The site on 5-hydroxyisourate hydrolase from Pseudomonadota posed a problem of mixed chemistry. Its strands and loops set aliphatic and aromatic side chains among histidines, threonines and arginines, so a binder had to cover nonpolar surface without leaving the neighbouring polar groups short of partners. The starting design was a helical minibinder of 64 residues. Every structure and outcome described here was computed, and none was measured.

The target sequence was: MEFPDMNRREFVTGLGIGAAGLSAIYGDGTLVSPAHAATQATGGQLTLHAIDTHFGQTRADLQIDLSMQDADGTYQFVKSVTTVERGRTENPVLEPGELRIGRYELLMYLDDYFARFATELPNPPFLGKVPIRFGVFDGSQNFHVPILFSPWSYSYYRGS

The starting binder sequence was: HFSVEEQIQMTKHYIRASIKIYRQLKAENGPDDEETRHMKQHIKGLIVNLFDLKDELKELEAQQ

Predicted starting complex, target first:
Amino acid sequence: MEFPDMNRREFVTGLGIGAAGLSAIYGDGTLVSPAHAATQATGGQLTLHAIDTHFGQTRADLQIDLSMQDADGTYQFVKSVTTVERGRTENPVLEPGELRIGRYELLMYLDDYFARFATELPNPPFLGKVPIRFGVFDGSQNFHVPILFSPWSYSYYRGS
Amino acid sequence: HFSVEEQIQMTKHYIRASIKIYRQLKAENGPDDEETRHMKQHIKGLIVNLFDLKDELKELEAQQ
Repeated sequence: MEFPDMNRREFVTGLGIGAAGLSAIYGDGTLVSPAHAATQATGGQLTLHAIDTHFGQTRADLQIDLSMQDADGTYQFVKSVTTVERGRTENPVLEPGELRIGRYELLMYLDDYFARFATELPNPPFLGKVPIRFGVFDGSQNFHVPILFSPWSYSYYRGS
Repeated sequence: HFSVEEQIQMTKHYIRASIKIYRQLKAENGPDDEETRHMKQHIKGLIVNLFDLKDELKELEAQQ
């Protein structure tokens, strides 16, 4: 456990603990609160960057479903997006004004992605559809989520 | 089951793929961009793993 998938542990730990993450909170100079979100009519956006570390490419055709956690802790589907060229989405996953404080999930259809590109993988593949979860603590900030993925591992973090 | 030799070849492949992405990120966003720096650290981790695998292979060969 402590050795395997060092990338996954390292990136998740860096996401949650890094001084840069705390600096970003302090860099806004503010409390993170729902009232703060109310002053942001233009608001922040949610974007992602899907990076295929197996083929060494950033390319189209990864399906990703966005869900948001409701008050009872259940994740509710919001929308589906598919990456375009360079591993981004054509529009922000959430536009300014749509991003709210709360918890989100991106469900990545890795099995369908790698099957489409003739990847020789076991049946079932080690990774199928993979959820990644993160919190938005200030709806006025942009949240960018780079995602590194392969058939065997993945990591994600808050980018800039 | 992947042999140590197969794991070495796979790791070399992942390093090459990741260097390709690193170059793209650097060209698009510069060397100091967060994504560029993160990819560089990812590659360093793969290189460490590659050296560990090469050491493991040498130990196995010495036992035979």

In the starting model, the binder's first helix placed I21 against the target's I51, T53 and G56, while the binder's H13, Y14, Q24 and E28 made polar contacts. On the second helix, E35 hydrogen-bonded to the target's H49 and H144, and H38, M39 and H42 gathered around the target's L148. Each round applied one mutation to the best design so far and was judged against that design.

The first round changed H to M at position 42, which made for a worse predicted binder. The histidine had rested on the target's L148, whereas the methionine variant could not be placed with confidence. Methionine ordinarily suits a leucine neighbour, so hydrophobicity alone seemed insufficient here, and the loss of a flat, rigid ring may have mattered.

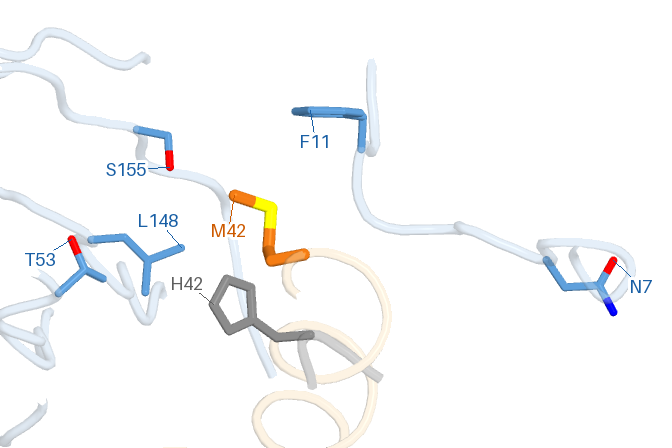
H to M at position 42 near the target's T53, L148 and S155, with the old side chain in gray, the new one in orange and target residues in blue. In every panel, a dashed line is a polar contact in that particular model; the description keeps to bonds found in a majority of the models.

In the presence of H to F at position 42, predicted binding appeared essentially unaffected. The phenylalanine kept the contact with the target's L148 and also reached T53, with a shift in the binder's pose. A ring was apparently tolerated, but the added contact brought no clear advantage, and the starting design was retained.

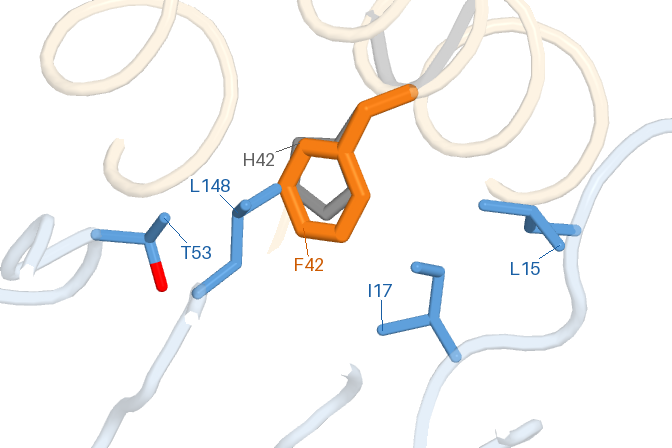
H to F at position 42 beside the target's T53 and L148, with the old binder laid onto the new pose.

Modelling I to T at position 21 suggested poorer binding. The isoleucine had lain against the target's I51, T53 and G56, and with threonine the model found no dependable arrangement. Threonine is branched like isoleucine but is smaller and carries a hydroxyl, which probably made it a poor cover for this patch.

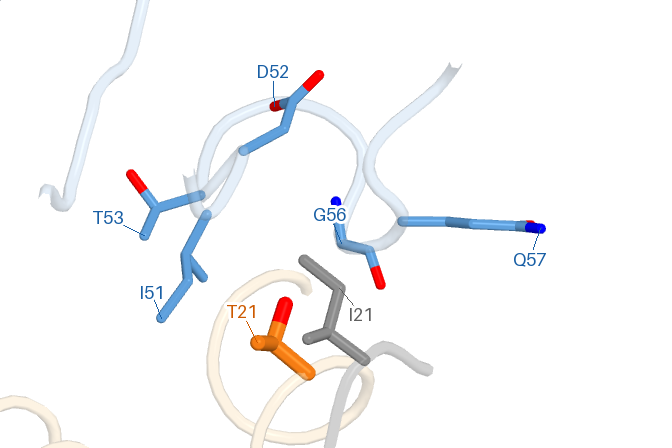
I to T at position 21, shown with the target's I51, T53 and G56.

With L to N at position 25, predicted binding fell below that of the best design so far. The leucine had only grazed the target's H49, yet asparagine left the binder's placement uncertain. So marginal a contact did not readily explain the result, although asparagine is both polar and unfavorable in helices.

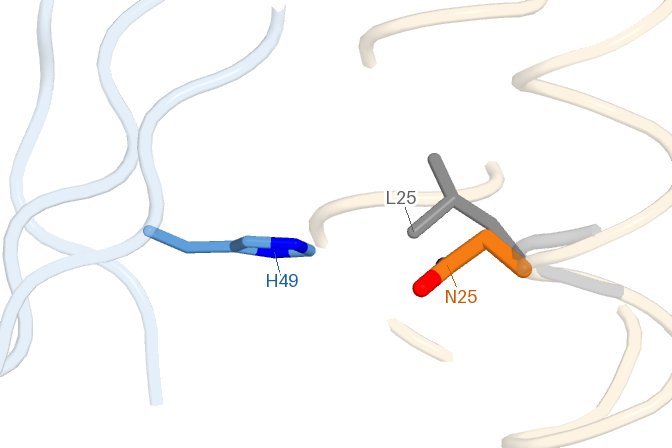
L to N at position 25 near the target's H49, with the variant laid onto the earlier design's pose.

The variant with L to W at position 25 looked, in the model, like a worse binder than the starting design. The light touch on the target's H49 again gave way to an uncertain pose. Tryptophan preserved nonpolar character, but its fused rings may have been too bulky for the space.

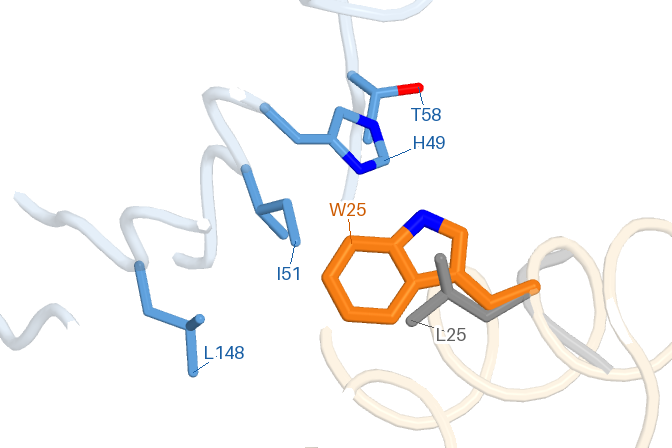
L to W at position 25 near the target's H49, I51, T58 and L148, with the variant laid onto the earlier design's pose.

Changing Y to E at position 14 made for a far better predicted binder. The tyrosine had hydrogen-bonded to the target's W152, while the glutamate lay against the target's T53 and hydrogen-bonded to it. The binder's F2 and M10 now met W152, and its K20 met the target's G56. A carboxylate is a good acceptor for a threonine hydroxyl, and removing the tyrosine may also have opened the tryptophan to nonpolar partners. This variant became the best design so far.

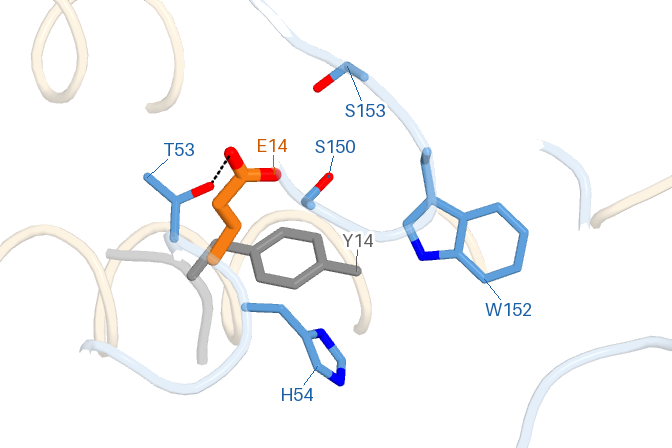
Y to E at position 14, shown with the target's T53, H54 and W152.

When H to F at position 42 was introduced alongside E14, predicted binding appeared enhanced. As before, the pose shifted and the phenylalanine touched the target's T53 as well as L148. The binder's Q24 gained a hydrogen bond to the target's T58, while K20 left G56. Because this mutation had been neutral earlier, its value seemed to depend on E14, perhaps through their shared neighbour T53. It was carried forward.

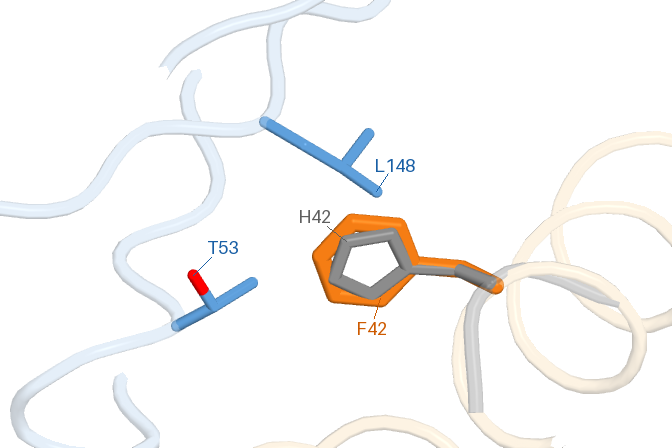
H to F at position 42 in the E14 design, beside the target's T53 and L148.

Modelling Q to T at position 24 suggested unchanged binding. The glutamine's hydrogen bond to the target's T58 disappeared, and the shorter threonine found no lasting partner. The pose also moved, and the binder's M39 lost contact with the target's I51. The hydrogen bond therefore seemed dispensable, but with nothing gained, Q24 stayed.

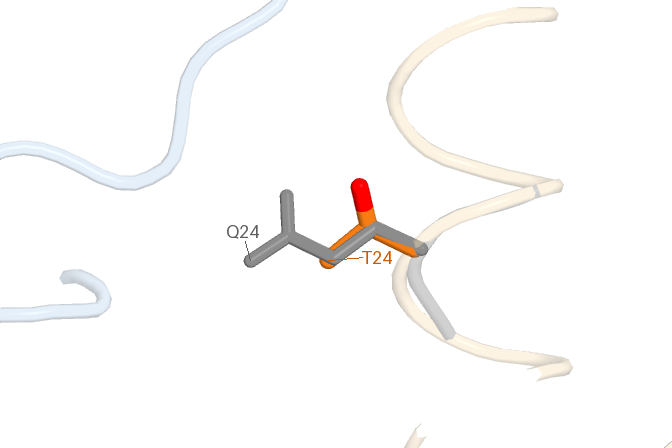
Q to T at position 24, with the old binder laid onto the new pose and no target residue close enough to be drawn.

With E to Q at position 35, predicted binding dropped steeply. The glutamate had hydrogen-bonded to the target's H49 and H144 and rested against H49 and P146, but the glutamine variant had no reliable placement. Since the two side chains are almost the same size, the likely cause was the loss of the charged carboxylate, whose oxygens can both accept hydrogen bonds from histidines.

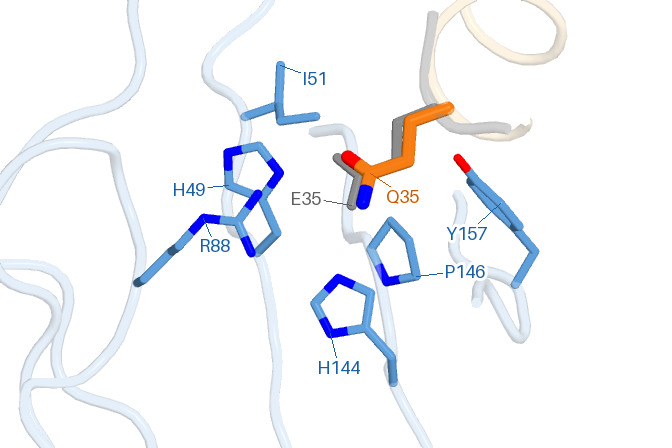
E to Q at position 35, shown with the target's H49, R88, H144 and P146.

The variant with L to F at position 25 looked, in the model, like a better binder than the best design so far. Where leucine had scarcely reached the target's H49, phenylalanine lay against H49, I51 and T58. The pose shifted, and the binder's M39 gave up its contact with I51. A single nonpolar ring plausibly filled the space better than leucine without the bulk of tryptophan, although tryptophan had been tried in an earlier background. F25 joined E14 and F42.

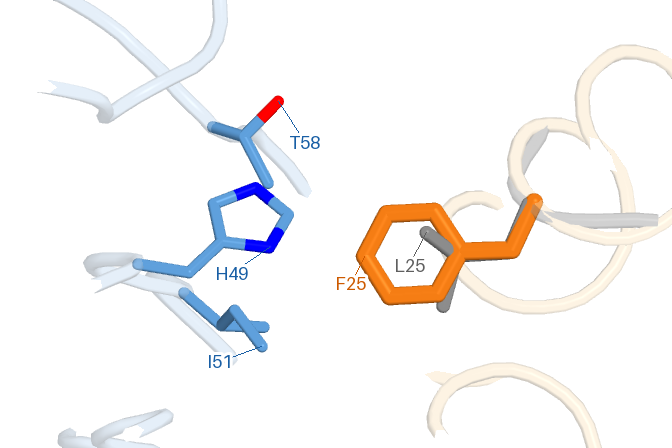
L to F at position 25 beside the target's H49, I51 and T58, with the old binder laid onto the new pose.

Changing D to L at position 52 made for a binder predicted to be about as good as before. The aspartate had formed a salt bridge with the target's R8, whereas the leucine made no persistent contact, and the pose shifted. The ion pair seemed to contribute little, and the mutation was not adopted.

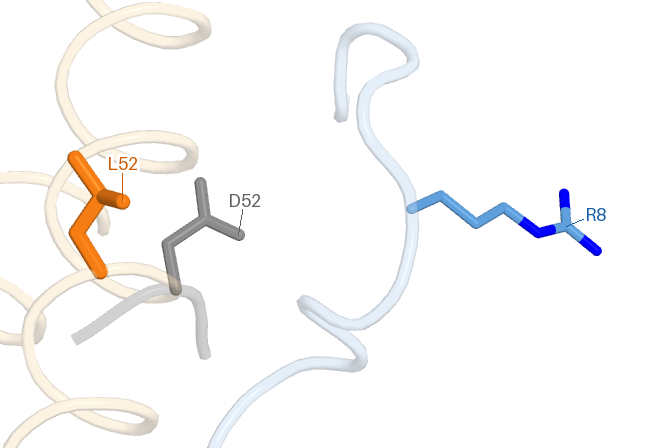
D to L at position 52 near the target's R8.

In the presence of F to S at position 25, predicted binding appeared greatly diminished. Serine kept none of the ring's contacts with the target's H49, I51 and T58. The binder's Q24 also lost its hydrogen bond to T58, and a new contact between the binder's Y22 and the target's M1 did not compensate. As with asparagine, a small polar residue seemed unable to cover this surface.

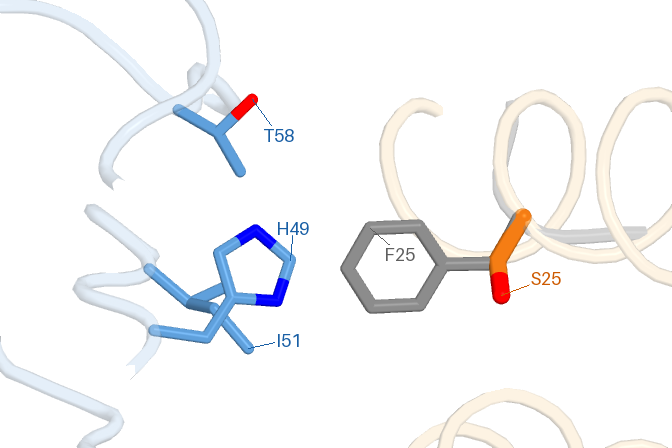
F to S at position 25, shown with the target's H49, I51 and T58.

Modelling I to G at position 47 suggested little change in binding. The isoleucine had leaned on the target's F3 and F11, and glycine kept no regular contact with the target. The contacts did not explain why losing this nonpolar packing cost so little. I47 was retained.

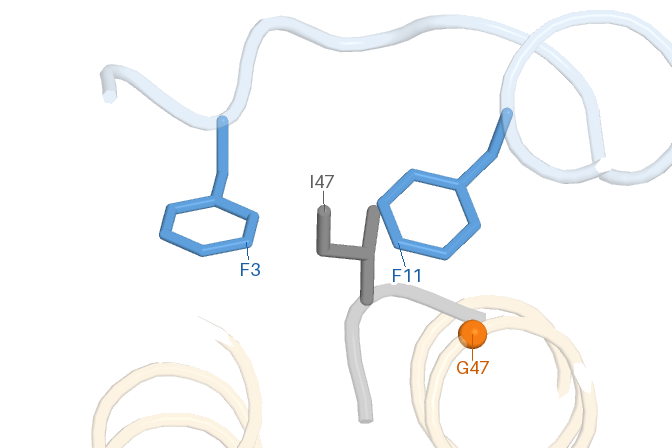
I to G at position 47 near the target's F3 and F11.

With D to K at position 55, predicted binding stayed level. The aspartate's salt bridge to the target's R8 was lost, and the lysine settled on no partner. That even a charge reversal was tolerated suggested a solvent-exposed pairing of little net value. The design kept D55.

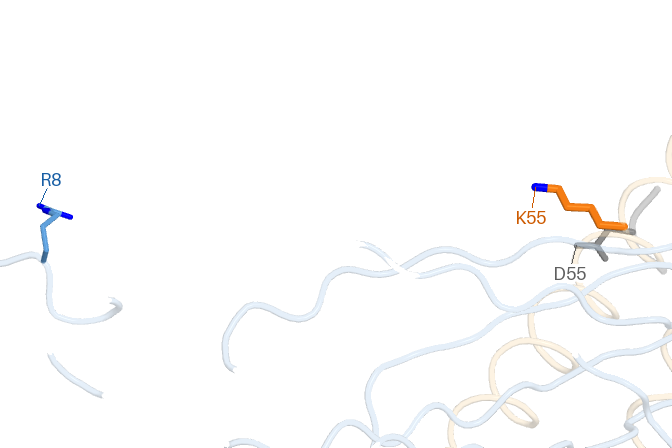
D to K at position 55 near the target's R8.

The variant with H to S at position 13 looked, in the model, like neither a better nor a worse binder. The histidine had hydrogen-bonded to the backbone of the target's H54, while serine made no sustained contact. Water may have served that backbone about equally well, and H13 remained.

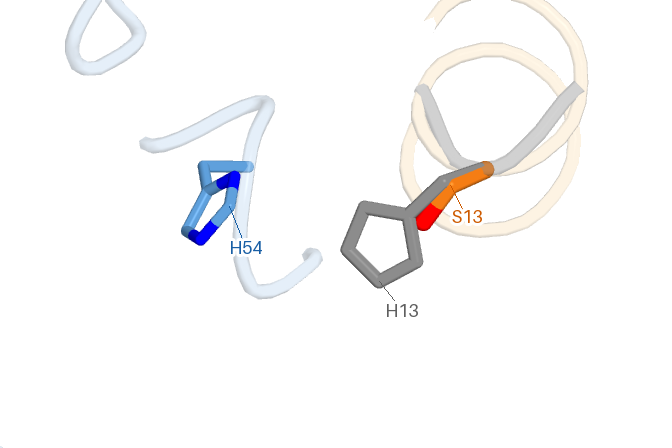
H to S at position 13 near the target's H54.

Changing I to A at position 21 made for a far worse predicted binder. The isoleucine's packing against the target's I51, T53 and G56 gave way to a complex that could not be modelled with confidence. Alanine is nonpolar and favors helices, so this result and the threonine one together pointed to a need for hydrophobic bulk.

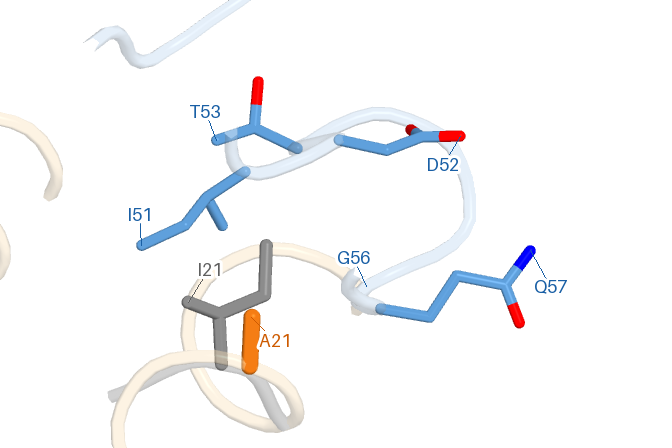
I to A at position 21, shown with the target's I51, T53 and G56.

In the presence of K to E at position 26, predicted binding appeared unaffected. The lysine had formed a salt bridge with the target's E2, and the glutamate had no stable contact. Like the ion pairs with R8, this one seemed to matter little, and the mutation was set aside.

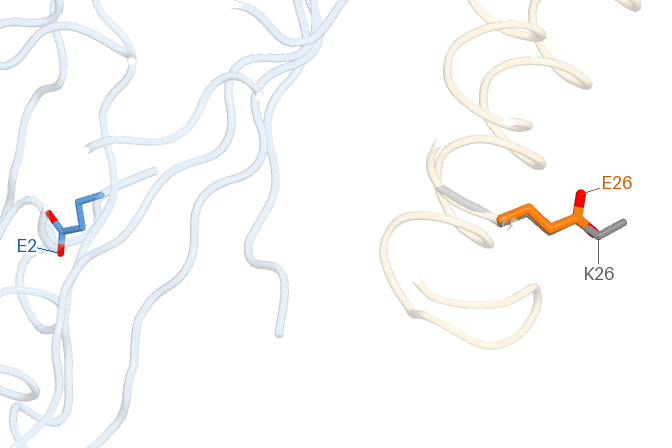
K to E at position 26 near the target's E2.

The best design overall thus carried Y to E at position 14, L to F at position 25 and H to F at position 42. Its interface was modelled with confidence, and it was predicted to bind far better than the starting design.

Its sequence was: HFSVEEQIQMTKHEIRASIKIYRQFKAENGPDDEETRHMKQFIKGLIVNLFDLKDELKELEAQQ

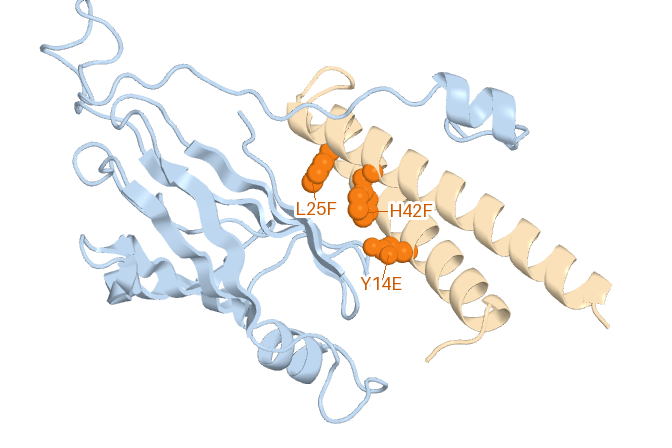
The whole final complex, with the target in pale blue, the binder in pale orange and the side chains that differ from the start as orange spheres.

Taken together, the predictions favored a binder that covered the target's H49, I51, T53 and L148 with well-fitted nonpolar side chains and placed carboxylates beside them. On the binder, this meant isoleucine at position 21, phenylalanine at 25, glutamate at 35 facing the target's H49 and H144, and glutamate at 14 facing T53. Once E14 was present, phenylalanine was also preferred at 42. Binder positions 13, 24, 26, 47, 52 and 55 each tolerated the one substitution tried, so their contacts appeared individually dispensable. The predictions disfavored smaller or polar residues at 21 and 25, a side chain as large as tryptophan at 25, methionine at 42 and removal of the charge at 35.